Shaping a nanobody against the helicase SUV3

The target is DExH16, or SUV3, a mitochondrial ATP-dependent RNA helicase from Arabidopsis thaliana. The site is a mostly helical surface where lysines and arginines lie among acidic and hydrophobic side chains.

Target sequence: LVEDILKVTGDDVEVHTYERLSPLVPLKVPVSSVSSIKTGDCLVTFSRKDIYAYKKTIERAGKHLCSVVYGSLPPETRTAQATRFNDETNDFDVLVASDAIGMGLNLNISRIIFSTLQKYDGSETRDLTVSEIKQIAGRAGRFQSKFPIGEVTCLHKEDLPLLHSSLKSPSPILERAGLFPTFDLLS

Starting nanobody: DVQLVESGGGLVQPGGSLRLSCAASGFTFSEYDVGWFRQAPGKEREFIGAISWSGHDTWYAVSEKGRFTISRDNSKNTLYLQMNSLRPEDTAVYYCAAGEYSDYLDFEYDYWGQGTLVTVSS

The predicted pose of the binder on its target:
Amino acid sequence: LVEDILKVTGDDVEVHTYERLSPLVPLKVPVSSVSSIKTGDCLVTFSRKDIYAYKKTIERAGKHLCSVVYGSLPPETRTAQATRFNDETNDFDVLVASDAIGMGLNLNISRIIFSTLQKYDGSETRDLTVSEIKQIAGRAGRFQSKFPIGEVTCLHKEDLPLLHSSLKSPSPILERAGLFPTFDLLS
Amino acid sequence: DVQLVESGGGLVQPGGSLRLSCAASGFTFSEYDVGWFRQAPGKEREFIGAISWSGHDTWYAVSEKGRFTISRDNSKNTLYLQMNSLRPEDTAVYYCAAGEYSDYLDFEYDYWGQGTLVTVSS
Repeated sequence: LVEDILKVTGDDVEVHTYERLSPLVPLKVPVSSVSSIKTGDCLVTFSRKDIYAYKKTIERAGKHLCSVVYGSLPPETRTAQATRFNDETNDFDVLVASDAIGMGLNLNISRIIFSTLQKYDGSETRDLTVSEIKQIAGRAGRFQSKFPIGEVTCLHKEDLPLLHSSLKSPSPILERAGLFPTFDLLS
Repeated sequence: DVQLVESGGGLVQPGGSLRLSCAASGFTFSEYDVGWFRQAPGKEREFIGAISWSGHDTWYAVSEKGRFTISRDNSKNTLYLQMNSLRPEDTAVYYCAAGEYSDYLDFEYDYWGQGTLVTVSS
């Protein structure tokens, strides 16, 4: 099934198997200030404490309210938070989340912002793997959705080189599209 | 001096209602998230619910769905808990707590009250 997707004639706009038909654009500029947060942003972090700290920081600026999603959140609550984020009729238009955003939720994310490229894995703090970075970044944008083109960046400019190099790393899709063309085509 | 003082506890019949208040002083109440907890004899302290500094978010323990309502009045530095349809198992000491962020799964709030006893019995 995955290999059938890889034979689809087209370009390298796919990040995941069947569902990645839209472009993912790695941005060259970090989100260094709360004033640069905008509707559809998902700020990714890897502890509950940081999720709520960022939520408070963003909300104190007075322009956005934040929904939250993380793995230890009760399932009904996760669904309600996702629904609120997707609902265009309220001010909860920013998401602060962990890597749990890949756990079967429908989230209309315009831009993924990594607060850090490290996570605590239960025993040590480590860098995110290339696979983890690609999976999280791939949640931005969705073909035939409100945000058909996804963007990805970091809070801190020093993280951008690792983000960009991770998104360029080889995958089965790369052999069909030549070198690392997905991000070159979108830059 | 930081203080959180609960009031409104007492004896109430099953099915009854009770409103608890938590008066705050000694800190900028409007900048803190606040919550309610309870502890029954012989049991661990349990989370009831919380409300964010601005009042835009509320969280409730699943077990209290629909019976309890948390609210706050920042002009009076007061947190409230409205409890309806009370049951004997709601008998406990009720505590308010304040912290710098809304993390209902993390019980490390900065300030805690001394508690008010609620007894539900016929």

All structures, and all effects on binding, are computed rather than measured. Numbering runs sequentially along each chain, not by an antibody scheme. Each step makes replacements in the parent, the best design so far.

What does p.Leu105Phe + p.Tyr109Ser do to predicted binding? It strengthens it, and this variant becomes the parent. In the binder's CDR3 loop, Leu105 rests against target Tyr70, whereas phenylalanine meets target Arg48 and Ser72. Position 109 makes no lasting contact either way, and binder Tyr104 gains target Pro74. Neither replacement can be credited alone.

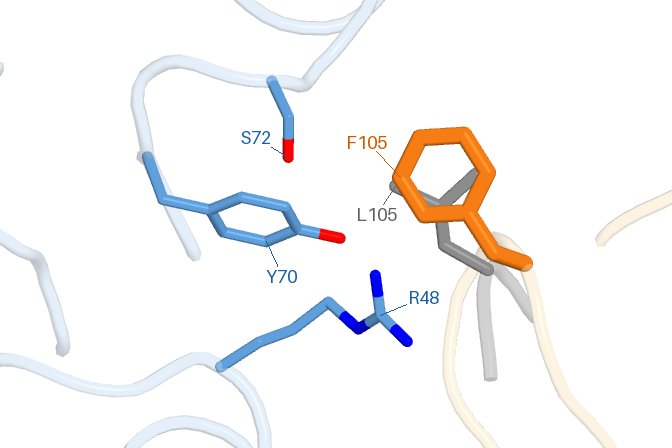
The p.Leu105Phe replacement, with the old side chain gray, the new one orange, and target Arg48, Tyr70 and Ser72 blue. In every panel, a dashed line is a polar contact in that particular model; the text counts only contacts that most of the models share.

Is modelled binding impaired by p.Trp53Gln + p.Glu100Val? Yes, severely, so the parent stays. Trp53 in CDR2 lies against target Lys56, Glu59 and Arg60, and Glu100 in CDR3 has a backbone hydrogen bond with Lys56. The variant cannot be placed reliably. Losing a broad ring across those long side chains may be costly, though the valine could also matter.

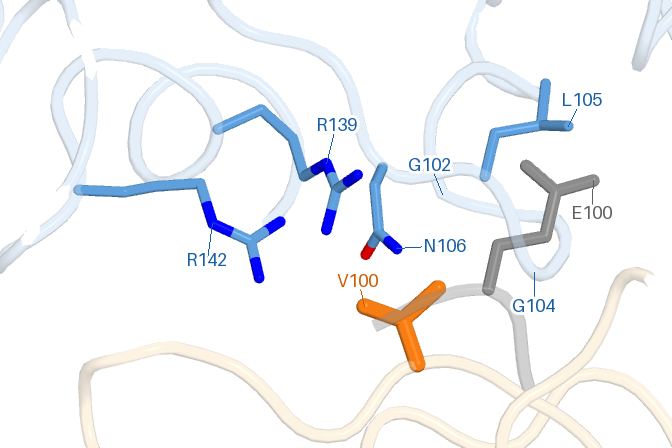
The p.Glu100Val replacement, with the old binder laid onto the new pose, near target Leu105, Asn106, Arg139 and Arg142.

How does p.Glu31Leu + p.Tyr101Ile + p.Asp103Tyr change computed binding? It erodes it sharply and is dropped. In the parent, Glu31 in CDR1 has a backbone hydrogen bond with target Arg60, Tyr101 touches target Lys49 and Tyr52, and Asp103 forms a salt bridge with target Arg48. The variant's position is uncertain, but removing two acids plausibly suits this basic surface poorly.

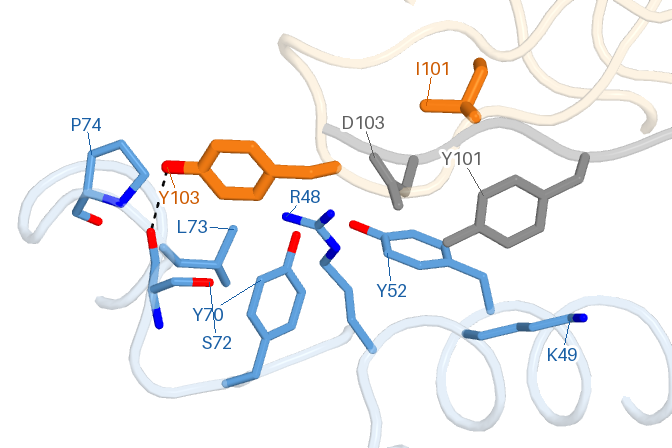
The p.Asp103Tyr and p.Tyr101Ile replacements near target Arg48, Lys49, Tyr52 and Tyr70.

Is p.Ser30Asp + p.Gly55Arg + p.Phe105Leu predicted to give a stronger binder, a weaker one, or no change? A stronger binder, and the new parent. Positions 30 in CDR1 and 55 in CDR2 make no lasting contact before or after. The restored Leu105 nestles among target Arg48, Tyr70, Ser72, Leu73 and Pro74. Binder Tyr104 trades target Leu73 and Pro74 for Tyr52 and Val68, while binder Asp33 loses its salt bridge with target Lys56. Branched leucine may fit this patch better than a flat ring, but it is not tested alone.

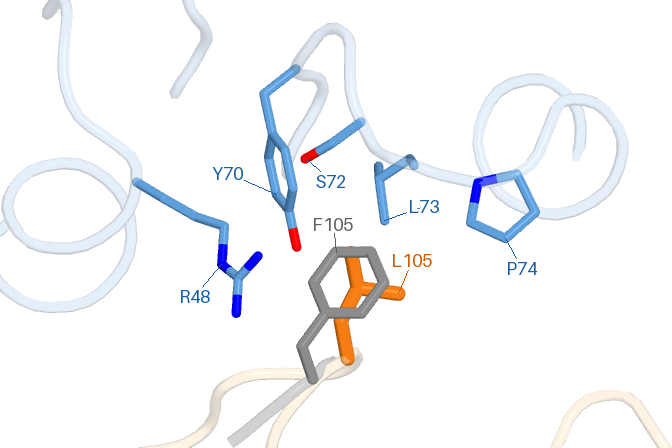
The p.Phe105Leu replacement among target Arg48, Tyr70, Ser72, Leu73 and Pro74.

If you tried p.Glu31Asp + p.Asp103Ile + p.Tyr104Val, what would you anticipate? A steep decline in predicted binding, so the parent stands. Isoleucine cannot keep Asp103's salt bridge with target Arg48. Valine lacks the reach and hydroxyl of Tyr104, which touches target Tyr52, Val68 and Gln81 and hydrogen-bonds to Arg84. With no dependable model of the complex, these remain likely causes only.

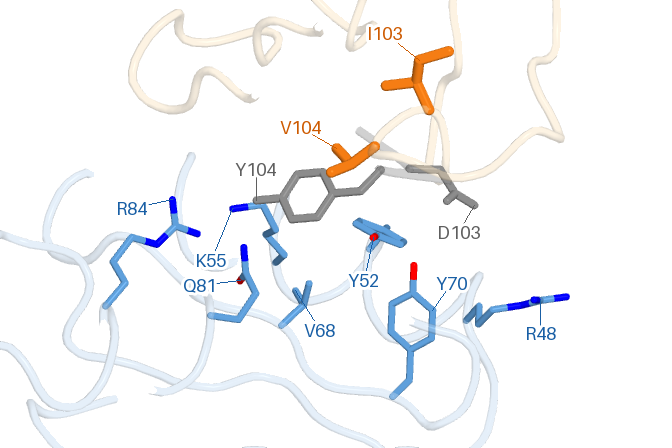
The p.Tyr104Val and p.Asp103Ile replacements near target Arg48, Tyr52, Val68, Gln81 and Arg84.

Is p.Ser102Met + p.Asp103Phe a gain or a loss? Seemingly a large loss in computed binding, and it is discarded. Binder Ser102 only grazes target Tyr52, while Asp103 leans on that ring and pairs with target Arg48. No trustworthy placement emerges, and the missing acid is again a suspect.

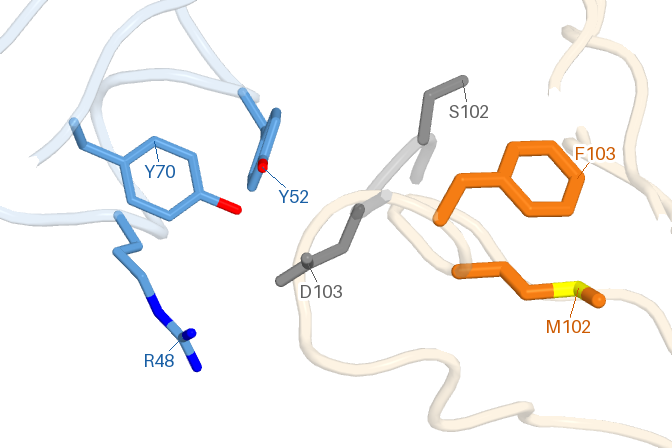
The p.Asp103Phe and p.Ser102Met replacements beside target Arg48, Tyr52 and Tyr70.

What does p.Ser54Tyr + p.Arg55Gly + p.His56Arg in CDR2 do to predicted binding? It weakens it, leaving the parent in place. Unlike serine, Tyr54 engages the target, hydrogen-bonding to Lys55 and touching Glu59, Leu65 and Phe92. Arg56 exchanges histidine's contact with target Leu65 for a salt bridge with Asp91. However, binder Asp57 loses its salt bridge with target Lys55, and binder Glu31 and Trp53 also lose contacts. The new interactions may displace more valuable ones.

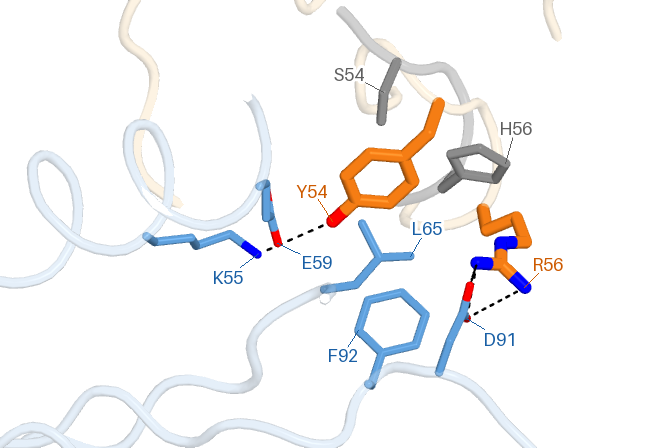
The p.Ser54Tyr and p.His56Arg replacements with target Lys55, Glu59, Leu65, Asp91 and Phe92.

Is modelled binding impaired by p.Ser52Gln + p.Ser54His + p.Arg55Gly + p.His56Arg? No, it is slightly enhanced, and all four carry forward. Where both serines were unengaged, Gln52 hydrogen-bonds to target Lys55, and His54 hydrogen-bonds to target Glu59 and touches Leu65. Arg56 reaches target Asp91 while staying against Leu65. Binder Asp57 keeps its salt bridges, perhaps because histidine crowds it less than tyrosine does.

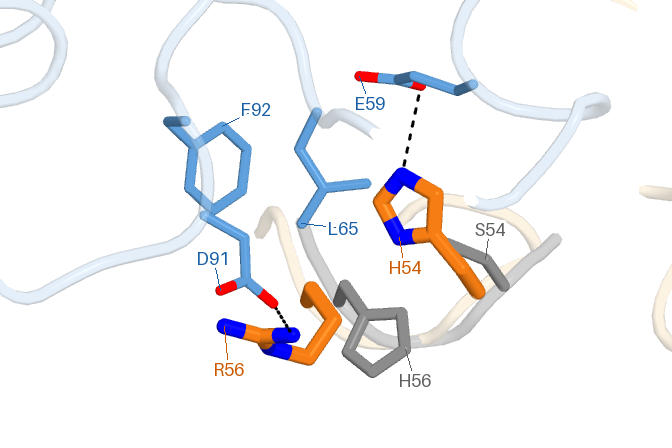
The p.His56Arg and p.Ser54His replacements with target Glu59, Leu65, Asp91 and Phe92.

How does p.Val62Lys change computed binding? It leaves it about as is, and the parent stays. Neither side chain at this framework position holds the target. Binder Asp57 loses its contact with target Phe92, and binder Tyr104 its hydrogen bond to target Arg84, at no evident cost.

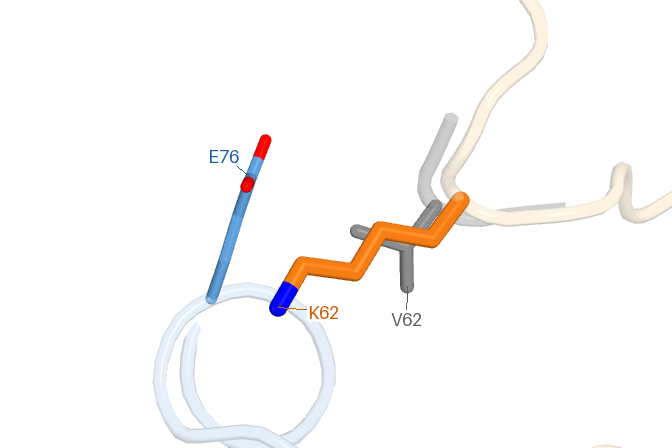
The p.Val62Lys replacement with target Glu76.

Where does p.Gln52Thr + p.Glu108Gln belong: stronger, weaker or unchanged? Predicted binding is essentially unchanged, so neither is kept. Threonine gives up the hydrogen bond to target Lys55, and position 108 in CDR3 remains unengaged. That bond seems to add little.

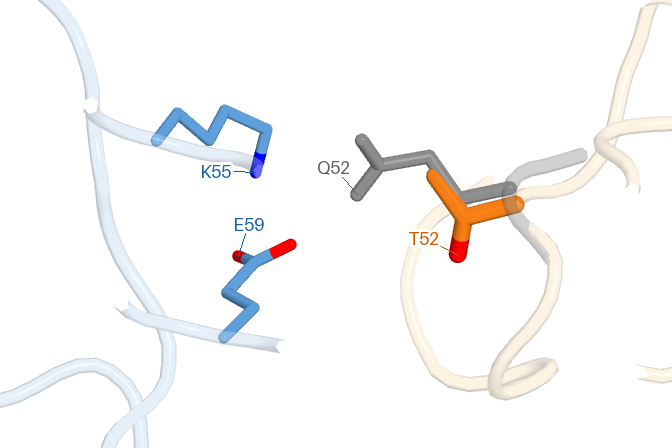
The p.Gln52Thr replacement near target Lys55 and Glu59.

What would you anticipate from p.Glu31Asp + p.Ser102Val + p.Leu105Phe? A large decline in modelled binding, and the parent is retained. Asp31 keeps a salt bridge with target Arg60, and Val102 still only brushes target Tyr52. Phe105 lacks leucine's contacts with target Tyr70 and Pro74, and binder His54 no longer nestles against target Glu59 and Leu65. Poorer fit may outweigh contacts gained elsewhere, but phenylalanine earlier appeared in an improved design, so it cannot simply take the blame.

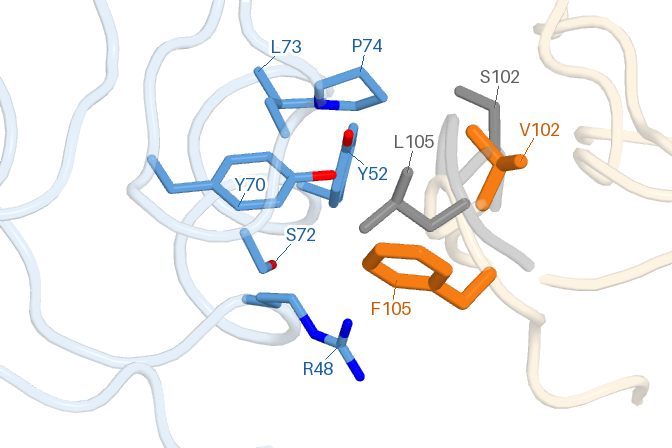
The p.Leu105Phe and p.Ser102Val replacements near target Arg48, Tyr52, Tyr70, Ser72 and Pro74.

Is p.Gln52Ser a gain or a loss? Seemingly a gain in predicted binding, and it becomes the parent. The hydrogen bond to target Lys55 disappears and nothing replaces it, so contacts do not explain the result. This design differs from the rejected Tyr54 variant only at position 54, which supports histidine over tyrosine there.

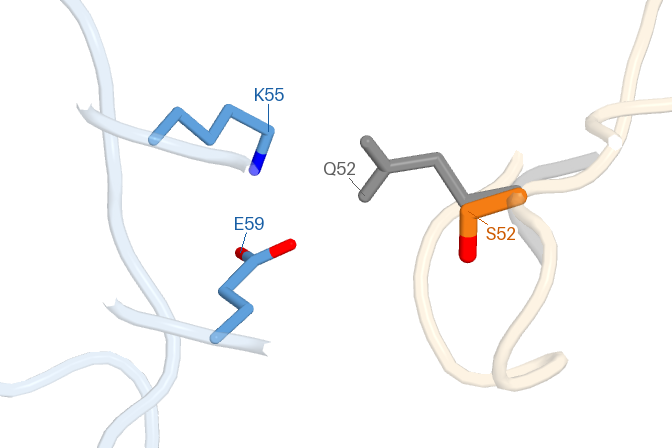
The p.Gln52Ser replacement near target Lys55 and Glu59.

What does p.Ser102Leu do to computed binding? Nothing notable, and serine stays. Leucine makes fuller contact with target Tyr52 and reaches Lys55, but binder Tyr104 stops resting against Tyr52. The gains and the loss may cancel.

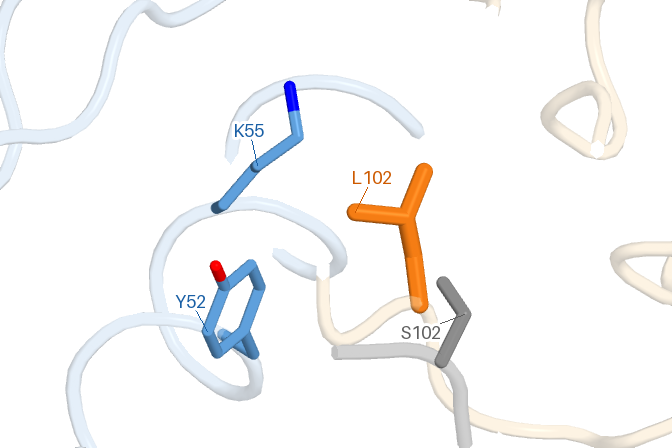
The p.Ser102Leu replacement beside target Tyr52 and Lys55.

Is predicted binding impaired by p.Asp103Phe? Yes, greatly, and it is rejected. The ring touches target Tyr52, Tyr70 and Leu73, but the salt bridge with Arg48 is gone. The binder shifts, and its Tyr104 loses hold of target Tyr52 and Val68. This lone replacement suggests that hydrophobic contact cannot substitute for the charge pair, in line with every other variant lacking Asp103.

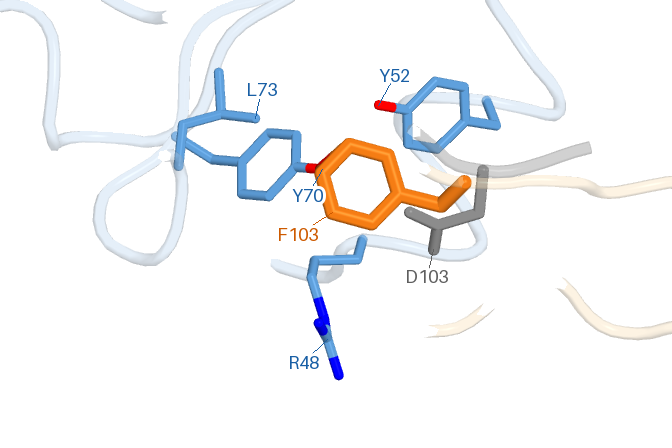
The p.Asp103Phe replacement with target Arg48, Tyr52, Tyr70 and Leu73.

The best design comes from the p.Gln52Ser step and is predicted to bind far better than the start, from which it differs by p.Ser30Asp + p.Ser54His + p.His56Arg + p.Tyr109Ser.

Final nanobody: DVQLVESGGGLVQPGGSLRLSCAASGFTFDEYDVGWFRQAPGKEREFIGAISWHGRDTWYAVSEKGRFTISRDNSKNTLYLQMNSLRPEDTAVYYCAAGEYSDYLDFESDYWGQGTLVTVSS

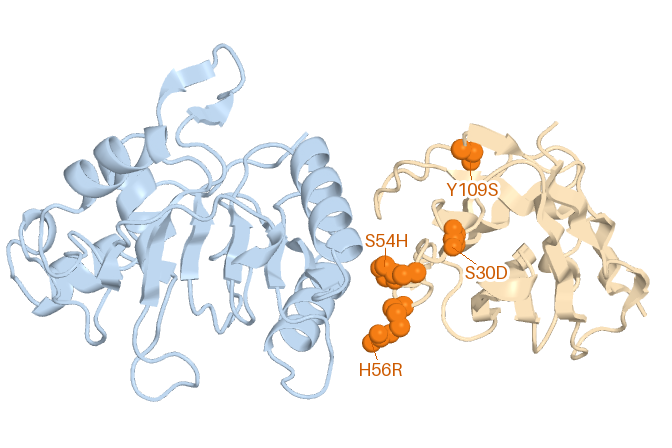
The final complex, with the target pale blue, the binder pale orange, and side chains that differ from the start as orange spheres.

The predictions favor a binder that meets this target's basic residues with acids: Asp103 for target Arg48, Asp57 for target Lys55 and Arg84, and Glu31 for target Arg60. Larger side chains supply the close fit, with aromatic Trp53 across target Glu59 and Arg60, Tyr104 against target Tyr52 and Val68, and aliphatic Leu105 on the target loop from Tyr70 to Pro74. Of these, only Asp103 is tested alone.

In CDR2, the favored combination is a small serine at 52, histidine at 54 facing target Glu59, and arginine at 56 reaching target Asp91. The predictions argue against hydrophobic or aromatic residues at 103, tyrosine at 54 and, less certainly, removing the rings at 53 and 104. An added contact seems to help little when it disturbs those already in place.